User: A tryptophan on one of the target's helices faces the binder, with other aromatic residues close by. The target is a ryanodine receptor Ryr domain-containing protein from an Oscillospiraceae bacterium, possibly just one domain of it.

Target: MEKFDLGLAQCRARERAEGAHGEYWEYFKANGIDWTDKTNPLVANSYELWNMPREIDKCETEDDINAVLERIKELRKLVK

Starting minibinder: SWLEELYERLTEVQGDASEIIDEIADILQEALENPELTPKETIEKVQKAAERFASEGKVSERVVRHALFFAVDFLAQN

Modelled complex:
């Protein structure tokens, strides 16, 4: 039976969150979006992604990790 | 403390980021102590410092981005 490795899963999830945050940053630059304006929903999303490593640190189960990965995937769609 | 959080956030991106952390901490501390400084002025100072460190090859562009997000979040809370 395949063993779930929480530490590795967290590391990979942090990489996914960082990639998504970078995509939001590039999107803001390409579209002239003020990244300091948190009233813009896309900007608010970028701060959620920036803080995602903190949520990942709290994960305890594979289901916790999968929920975070699904959230990252959904946020990523909005800028590509 | 906010200083410990700044340190943690930037060293997670780049372990040898102490110099930029010190300079950003000074900028943010000044913003707390000087009511004449606007959040925009403080963000501009952080941006200029971070971009200078990146141009000197001392930090990555990822560090610059994380420093900027930290500064905005810090000023919104303080």
């Amino acid at each position: 039976m395949e063993k779930f490795d929480l530490g590795l899963a967290q590391c990979r999830a942090r990489e996914r969150a960082e990639g998504a945050h970078g995509e939001y940053w590039e999107y803001f630059k390409a579209n002239g979006i003020d990244w300091t304006d948190k009233t813009n929903p896309l900007v608010a999303n970028s701060y959620e992604l920036w803080n995602m490593p903190r949520e990942i640190d709290k994960c305890e189960t594979e289901d916790d990790i999968n929920a975070v990965l699904e959230r990252i995937k959904e946020l990523r769609k909005l800028v590509k | 403390s906010w200083l410990e959080e700044l340190y943690e956030r930037l060293t997670e991106v780049q372990g040898d980021a102490s110099e930029i952390i010190d300079e950003i901490a000074d900028i943010l501390q000044e913003a707390l102590e000087n009511p004449e400084l606007t959040p925009k002025e403080t963000i501009e100072k952080v941006q200029k410092a971070a971009e200078r460190f990146a141009s000197e090859g001392k930090v990555s562009e990822r560090v610059v981005r994380h420093a900027l997000f930290f500064a905005v979040d810090f000023l919104a809370q303080n």

How do they meet?

Expert: All structures and binding outcomes here are computed, not measured. That tryptophan is the target's Trp50. The binder docks mainly through its fourth helix, setting Phe69 among target His21, Trp25, Trp35, Ser46, Tyr47 and Trp50. Each variant is compared with the reference, the best design so far.

User: What do H66N and F70I do together?

Expert: They bring a large predicted loss. In the reference, binder His66 hydrogen-bonds to target Glu18 and Trp50, and both His66 and Phe70 rest against that tryptophan. The variant has no reliable docked structure. Removing both rings may leave Trp50 poorly covered, but their effects cannot be separated.

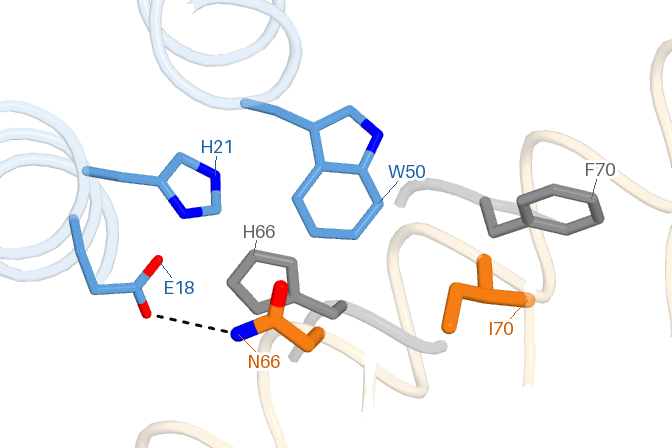
H66N and F70I, with old side chains gray, new ones orange, and target Glu18, His21 and Trp50 blue. Each close-up shows one of several predicted models, with close polar atoms joined by dashes; the text follows the consensus of the predictions, so the two can differ.

User: And L68Y?

Expert: Predicted affinity is much lower. Tyrosine touches target Trp25 and Trp35 as leucine does, but binder Asp73 loses its salt bridge to target Lys38, despite some new packing elsewhere. The bulkier ring may shift the helix.

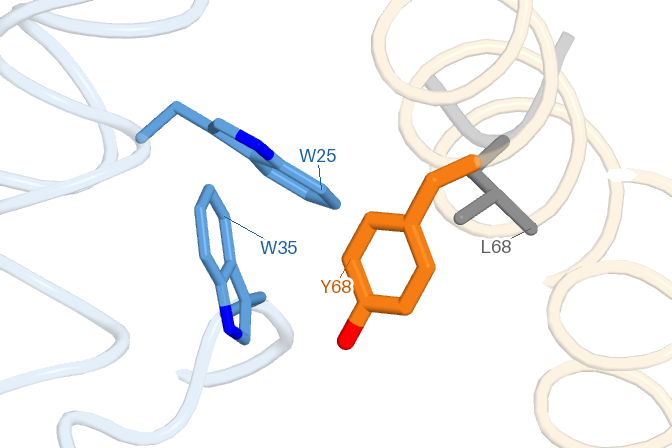
L68Y beside target Trp25 and Trp35.

User: What about E5F with F69Q?

Expert: This is a far poorer predicted binder, with no dependable placement on the target. The mutations remove binder Glu5, which pairs with target Arg54 from the first helix, and the Phe69 ring. Polar glutamine probably suits the aromatic pocket badly, though either mutation could contribute.

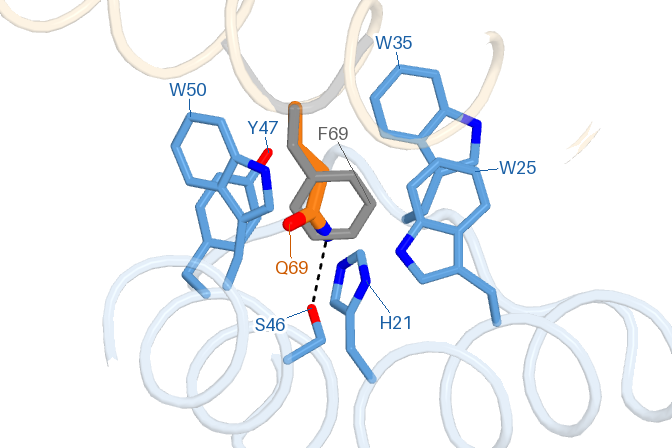
F69Q among target His21, Trp25, Trp35, Ser46, Tyr47 and Trp50.

User: How does A76E fare?

Expert: It gives a predicted gain and becomes the reference. Binder Ala76, near the end of the fourth helix, has no lasting target contact. Glutamate reaches target Lys38, lying against it and forming a salt bridge, which plausibly explains the gain.

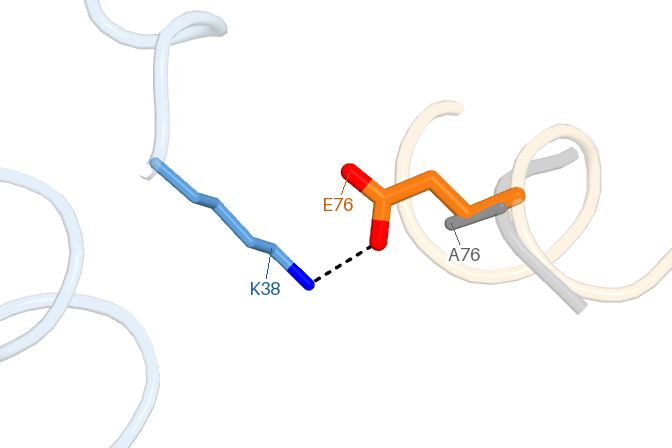
A76E beside target Lys38.

User: What does F70Y do?

Expert: Predicted affinity is about the same, so the reference keeps Phe70. Either ring lies against target Trp50, and the hydroxyl appears to add little.

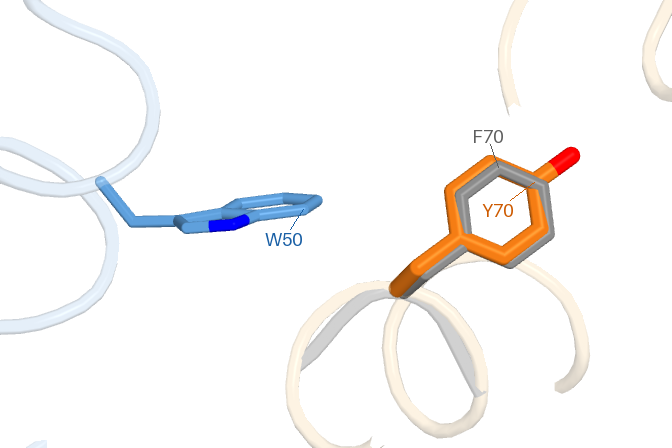
F70Y beside target Trp50.

User: And E5L, I43R, E61D and F69R together?

Expert: The predicted loss is large, and the docking is uncertain. In the reference, binder Glu5 pairs with target Arg54, Ile43 on the third helix touches target Trp35, and Phe69 fills the pocket, while Glu61 has no stable partner. Burying arginine's charge is probably costly, but no mutation is isolated.

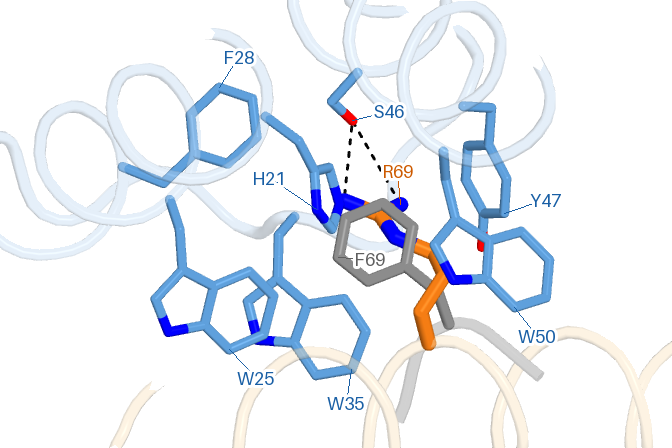
F69R among target His21, Trp25, Phe28, Trp35, Ser46, Tyr47 and Trp50.

User: What happens with L68M?

Expert: It is a comparable predicted binder, and Leu68 stays. Methionine keeps the contacts with target Trp25 and Trp35, suggesting that a flexible aliphatic chain fits here more easily than tyrosine's ring.

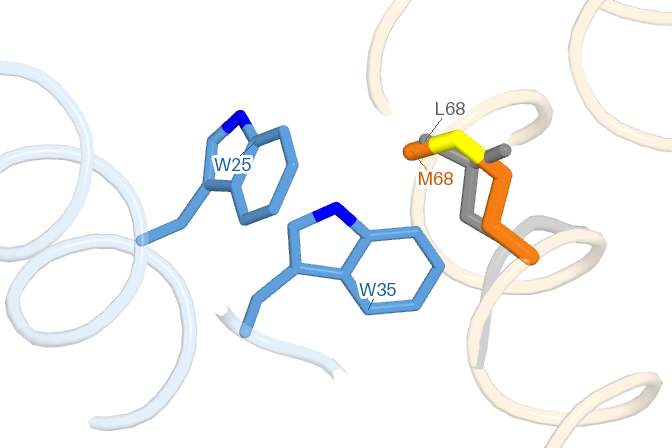
L68M beside target Trp25 and Trp35.

User: And R62H?

Expert: Predicted affinity hardly moves, so the reference stands. Binder Arg62 leans on target Glu18 and forms a salt bridge with it, whereas histidine offers a hydrogen bond. That charge pair seems dispensable.

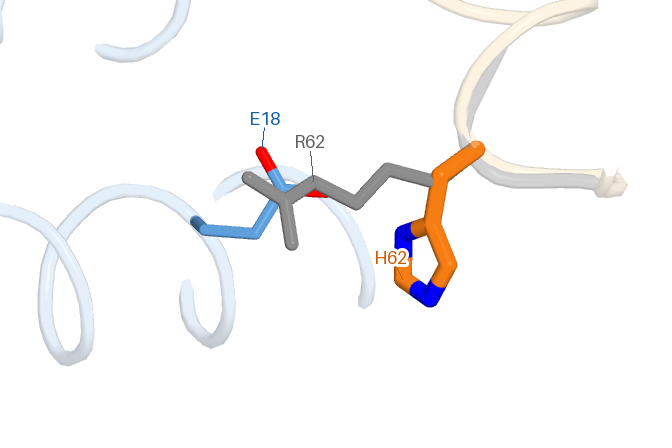
R62H beside target Glu18.

User: How about H66Q with F69L?

Expert: Predicted affinity is far lower, and no convincing complex emerges. The binder gives up the histidine linking target Glu18 and Trp50, along with the ring in the pocket. Leucine is hydrophobic but may fill that space poorly, although its share of the loss is unknown.

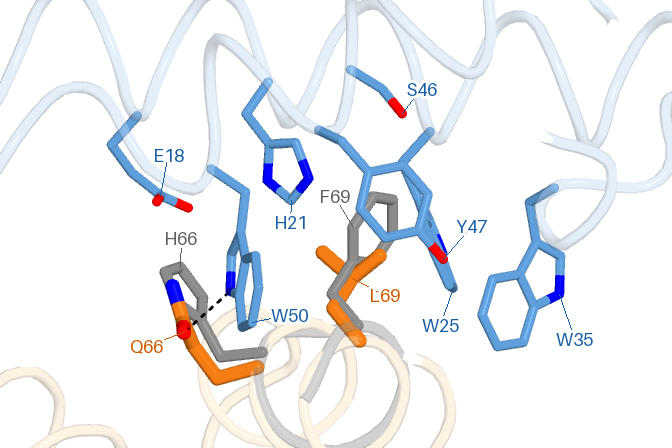
F69L and H66Q with target Glu18, His21, Trp25, Trp35, Ser46, Tyr47 and Trp50.

User: What does E61L change?

Expert: There is essentially no predicted change, and the reference keeps Glu61. Neither side chain holds a consistent target contact, which fits that result.

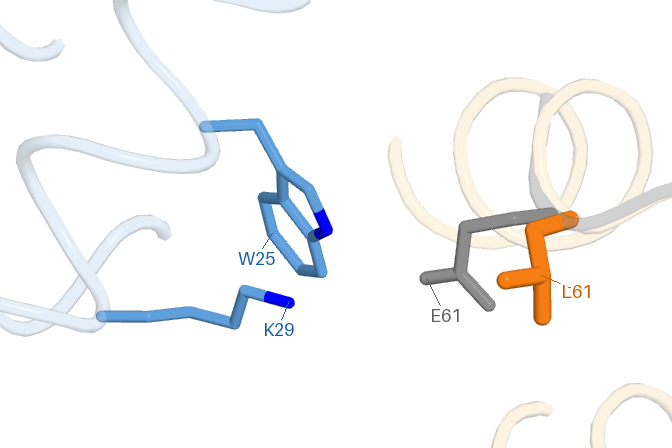
E61L with target Trp25 and Lys29.

User: And F69P with E76D?

Expert: The variant is a poorer predicted binder. Within the pocket, binder Pro69 reaches only target Tyr47 and Trp50, and proline can also strain a helix. Binder Asp76 keeps the salt bridge to target Lys38 without glutamate's packing, and binder Arg65 loses its hydrogen bond to target His21. New packing elsewhere apparently fails to compensate. The contacts don't explain why this loss is milder than in the other Phe69 variants.

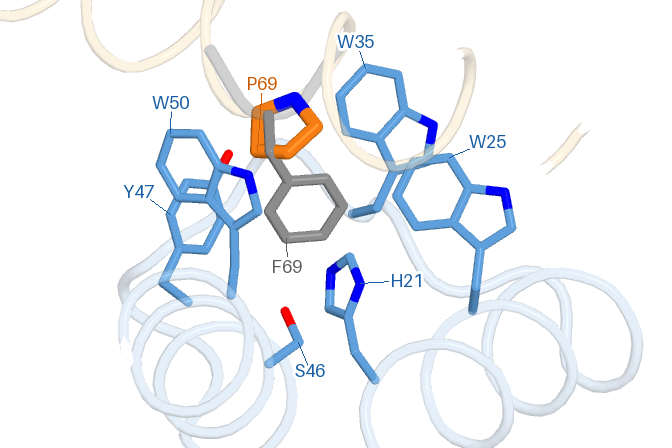
F69P among target His21, Trp25, Trp35, Ser46, Tyr47 and Trp50.

User: What about D73M?

Expert: Predicted affinity stays roughly level, so Asp73 remains. Methionine gives up the salt bridge to target Lys38 but touches target Tyr47 as well as Trp50, while binder Val72 leaves target Thr36. These changes may cancel out.

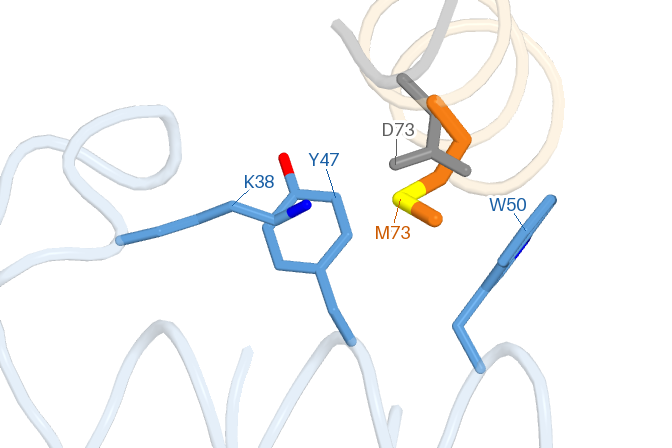
D73M with target Lys38, Tyr47 and Trp50.

User: How do R62Y and R65Y fare together?

Expert: A large predicted loss follows, with no trustworthy binding arrangement. Both binder arginines form salt bridges with target Glu18 in the reference, and Arg65 also hydrogen-bonds to target His21 and lies against it and Trp25. Since R62H is tolerated, losing Arg65 is the likelier cause, though Tyr62 could also interfere.

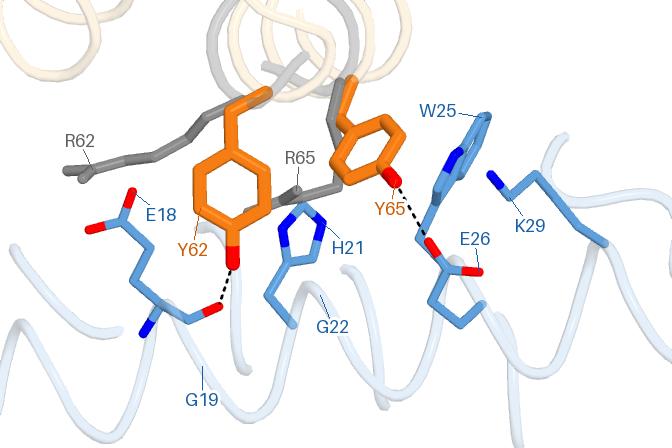
R65Y and R62Y with target residues including Glu18, His21, Gly22 and Trp25.

User: And A54Q with R62A?

Expert: This is a better predicted binder, and both mutations enter the reference. Binder position 54, on the third helix, has no persistent target contact before or after. Binder Ala62 only grazes target Glu18, giving up the salt bridge, and binder Glu61 now sits near the like-charged target Glu26. These contacts don't explain the gain, and neither mutation can be credited alone.

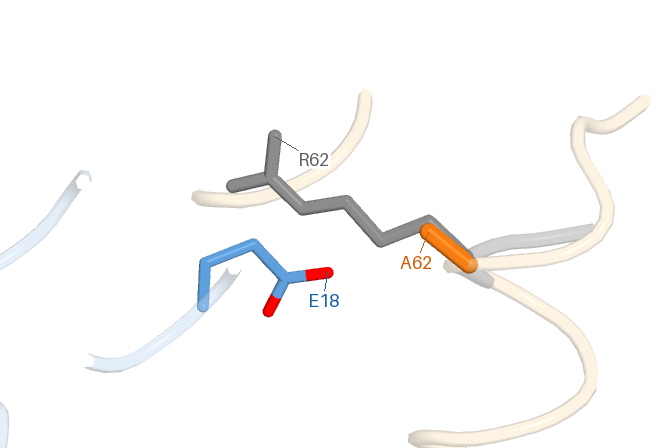
R62A beside target Glu18.

User: What does R65D do?

Expert: It makes a much poorer predicted binder. Aspartate still touches target Trp25 but loses arginine's salt bridge to target Glu18 and its hydrogen bond and packing with target His21. It is probably too short, and its negative charge ill suited to Glu18.

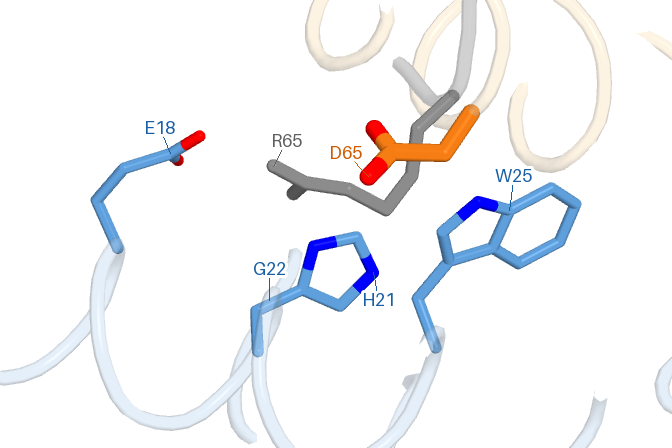
R65D with target Glu18, His21, Gly22 and Trp25.

User: What about I20A, H66Y, F70Y and D73N?

Expert: Predicted affinity is higher, and this variant becomes the reference. Binder Tyr66 lies against target Glu18, His21 and Trp50, with a backbone hydrogen bond to Trp50 in place of histidine's hydrogen bonds. Binder Tyr70 and Asn73 stay against target Trp50, though Asn73 cannot form the salt bridge to target Lys38. Position 20, on the binder's second helix, has no regular target contact either way.

Nearby, binder Arg65 trades its salt bridge with target Glu18 for a hydrogen bond to that residue's backbone and meets target Gly22, while binder Ala62 settles against Glu18. Binder Glu61 loses a hydrogen bond to target Trp25, and binder Glu76 its packing against Lys38. Tyr66's broader contact may outweigh these losses, but no variant isolates it.

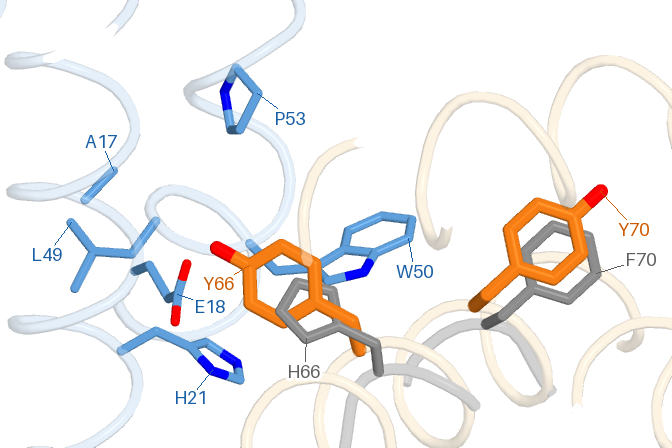
H66Y and F70Y with target Ala17, Glu18, His21, Leu49, Trp50 and Pro53.

User: Which design comes out best overall?

Expert: That last variant, a far better predicted binder than the start. It carries I20A, A54Q, R62A, H66Y, F70Y, D73N and A76E.

Final design: SWLEELYERLTEVQGDASEAIDEIADILQEALENPELTPKETIEKVQKAAERFQSEGKVSEAVVRYALFYAVNFLEQN

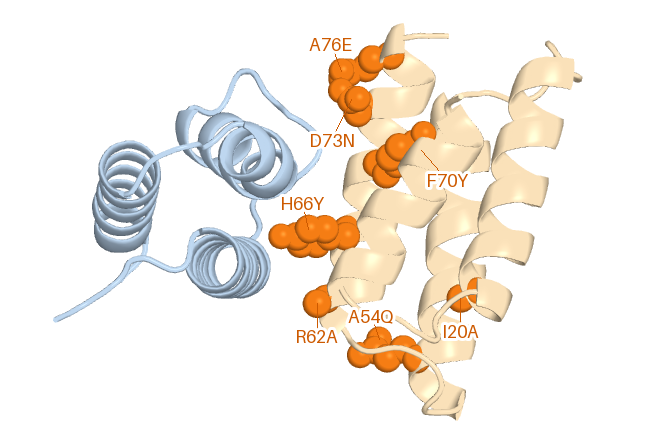
The final complex, with the target pale blue, the binder pale orange, and side chains that differ from the start as orange spheres.

User: So what does this target want from a binder?

Expert: The predictions favor a helix that covers the target's aromatic patch, with binder Phe69 at its center. Every variant replacing that ring is a predicted loss, although each carries other mutations too. They also favor binder Arg65 reaching target Glu18, His21 and Trp25, aromatic rings at binder positions 66 and 70 against target Trp50, leucine or methionine at 68 against target Trp25 and Trp35, and glutamate at 76 opposite target Lys38.

Binder positions 61, 62 and 73 are more forgiving, and the salt bridges from 62 and 73 appear optional. The predictions argue against tyrosine at 68, aspartate at 65, and giving up the aromatic ring at 69.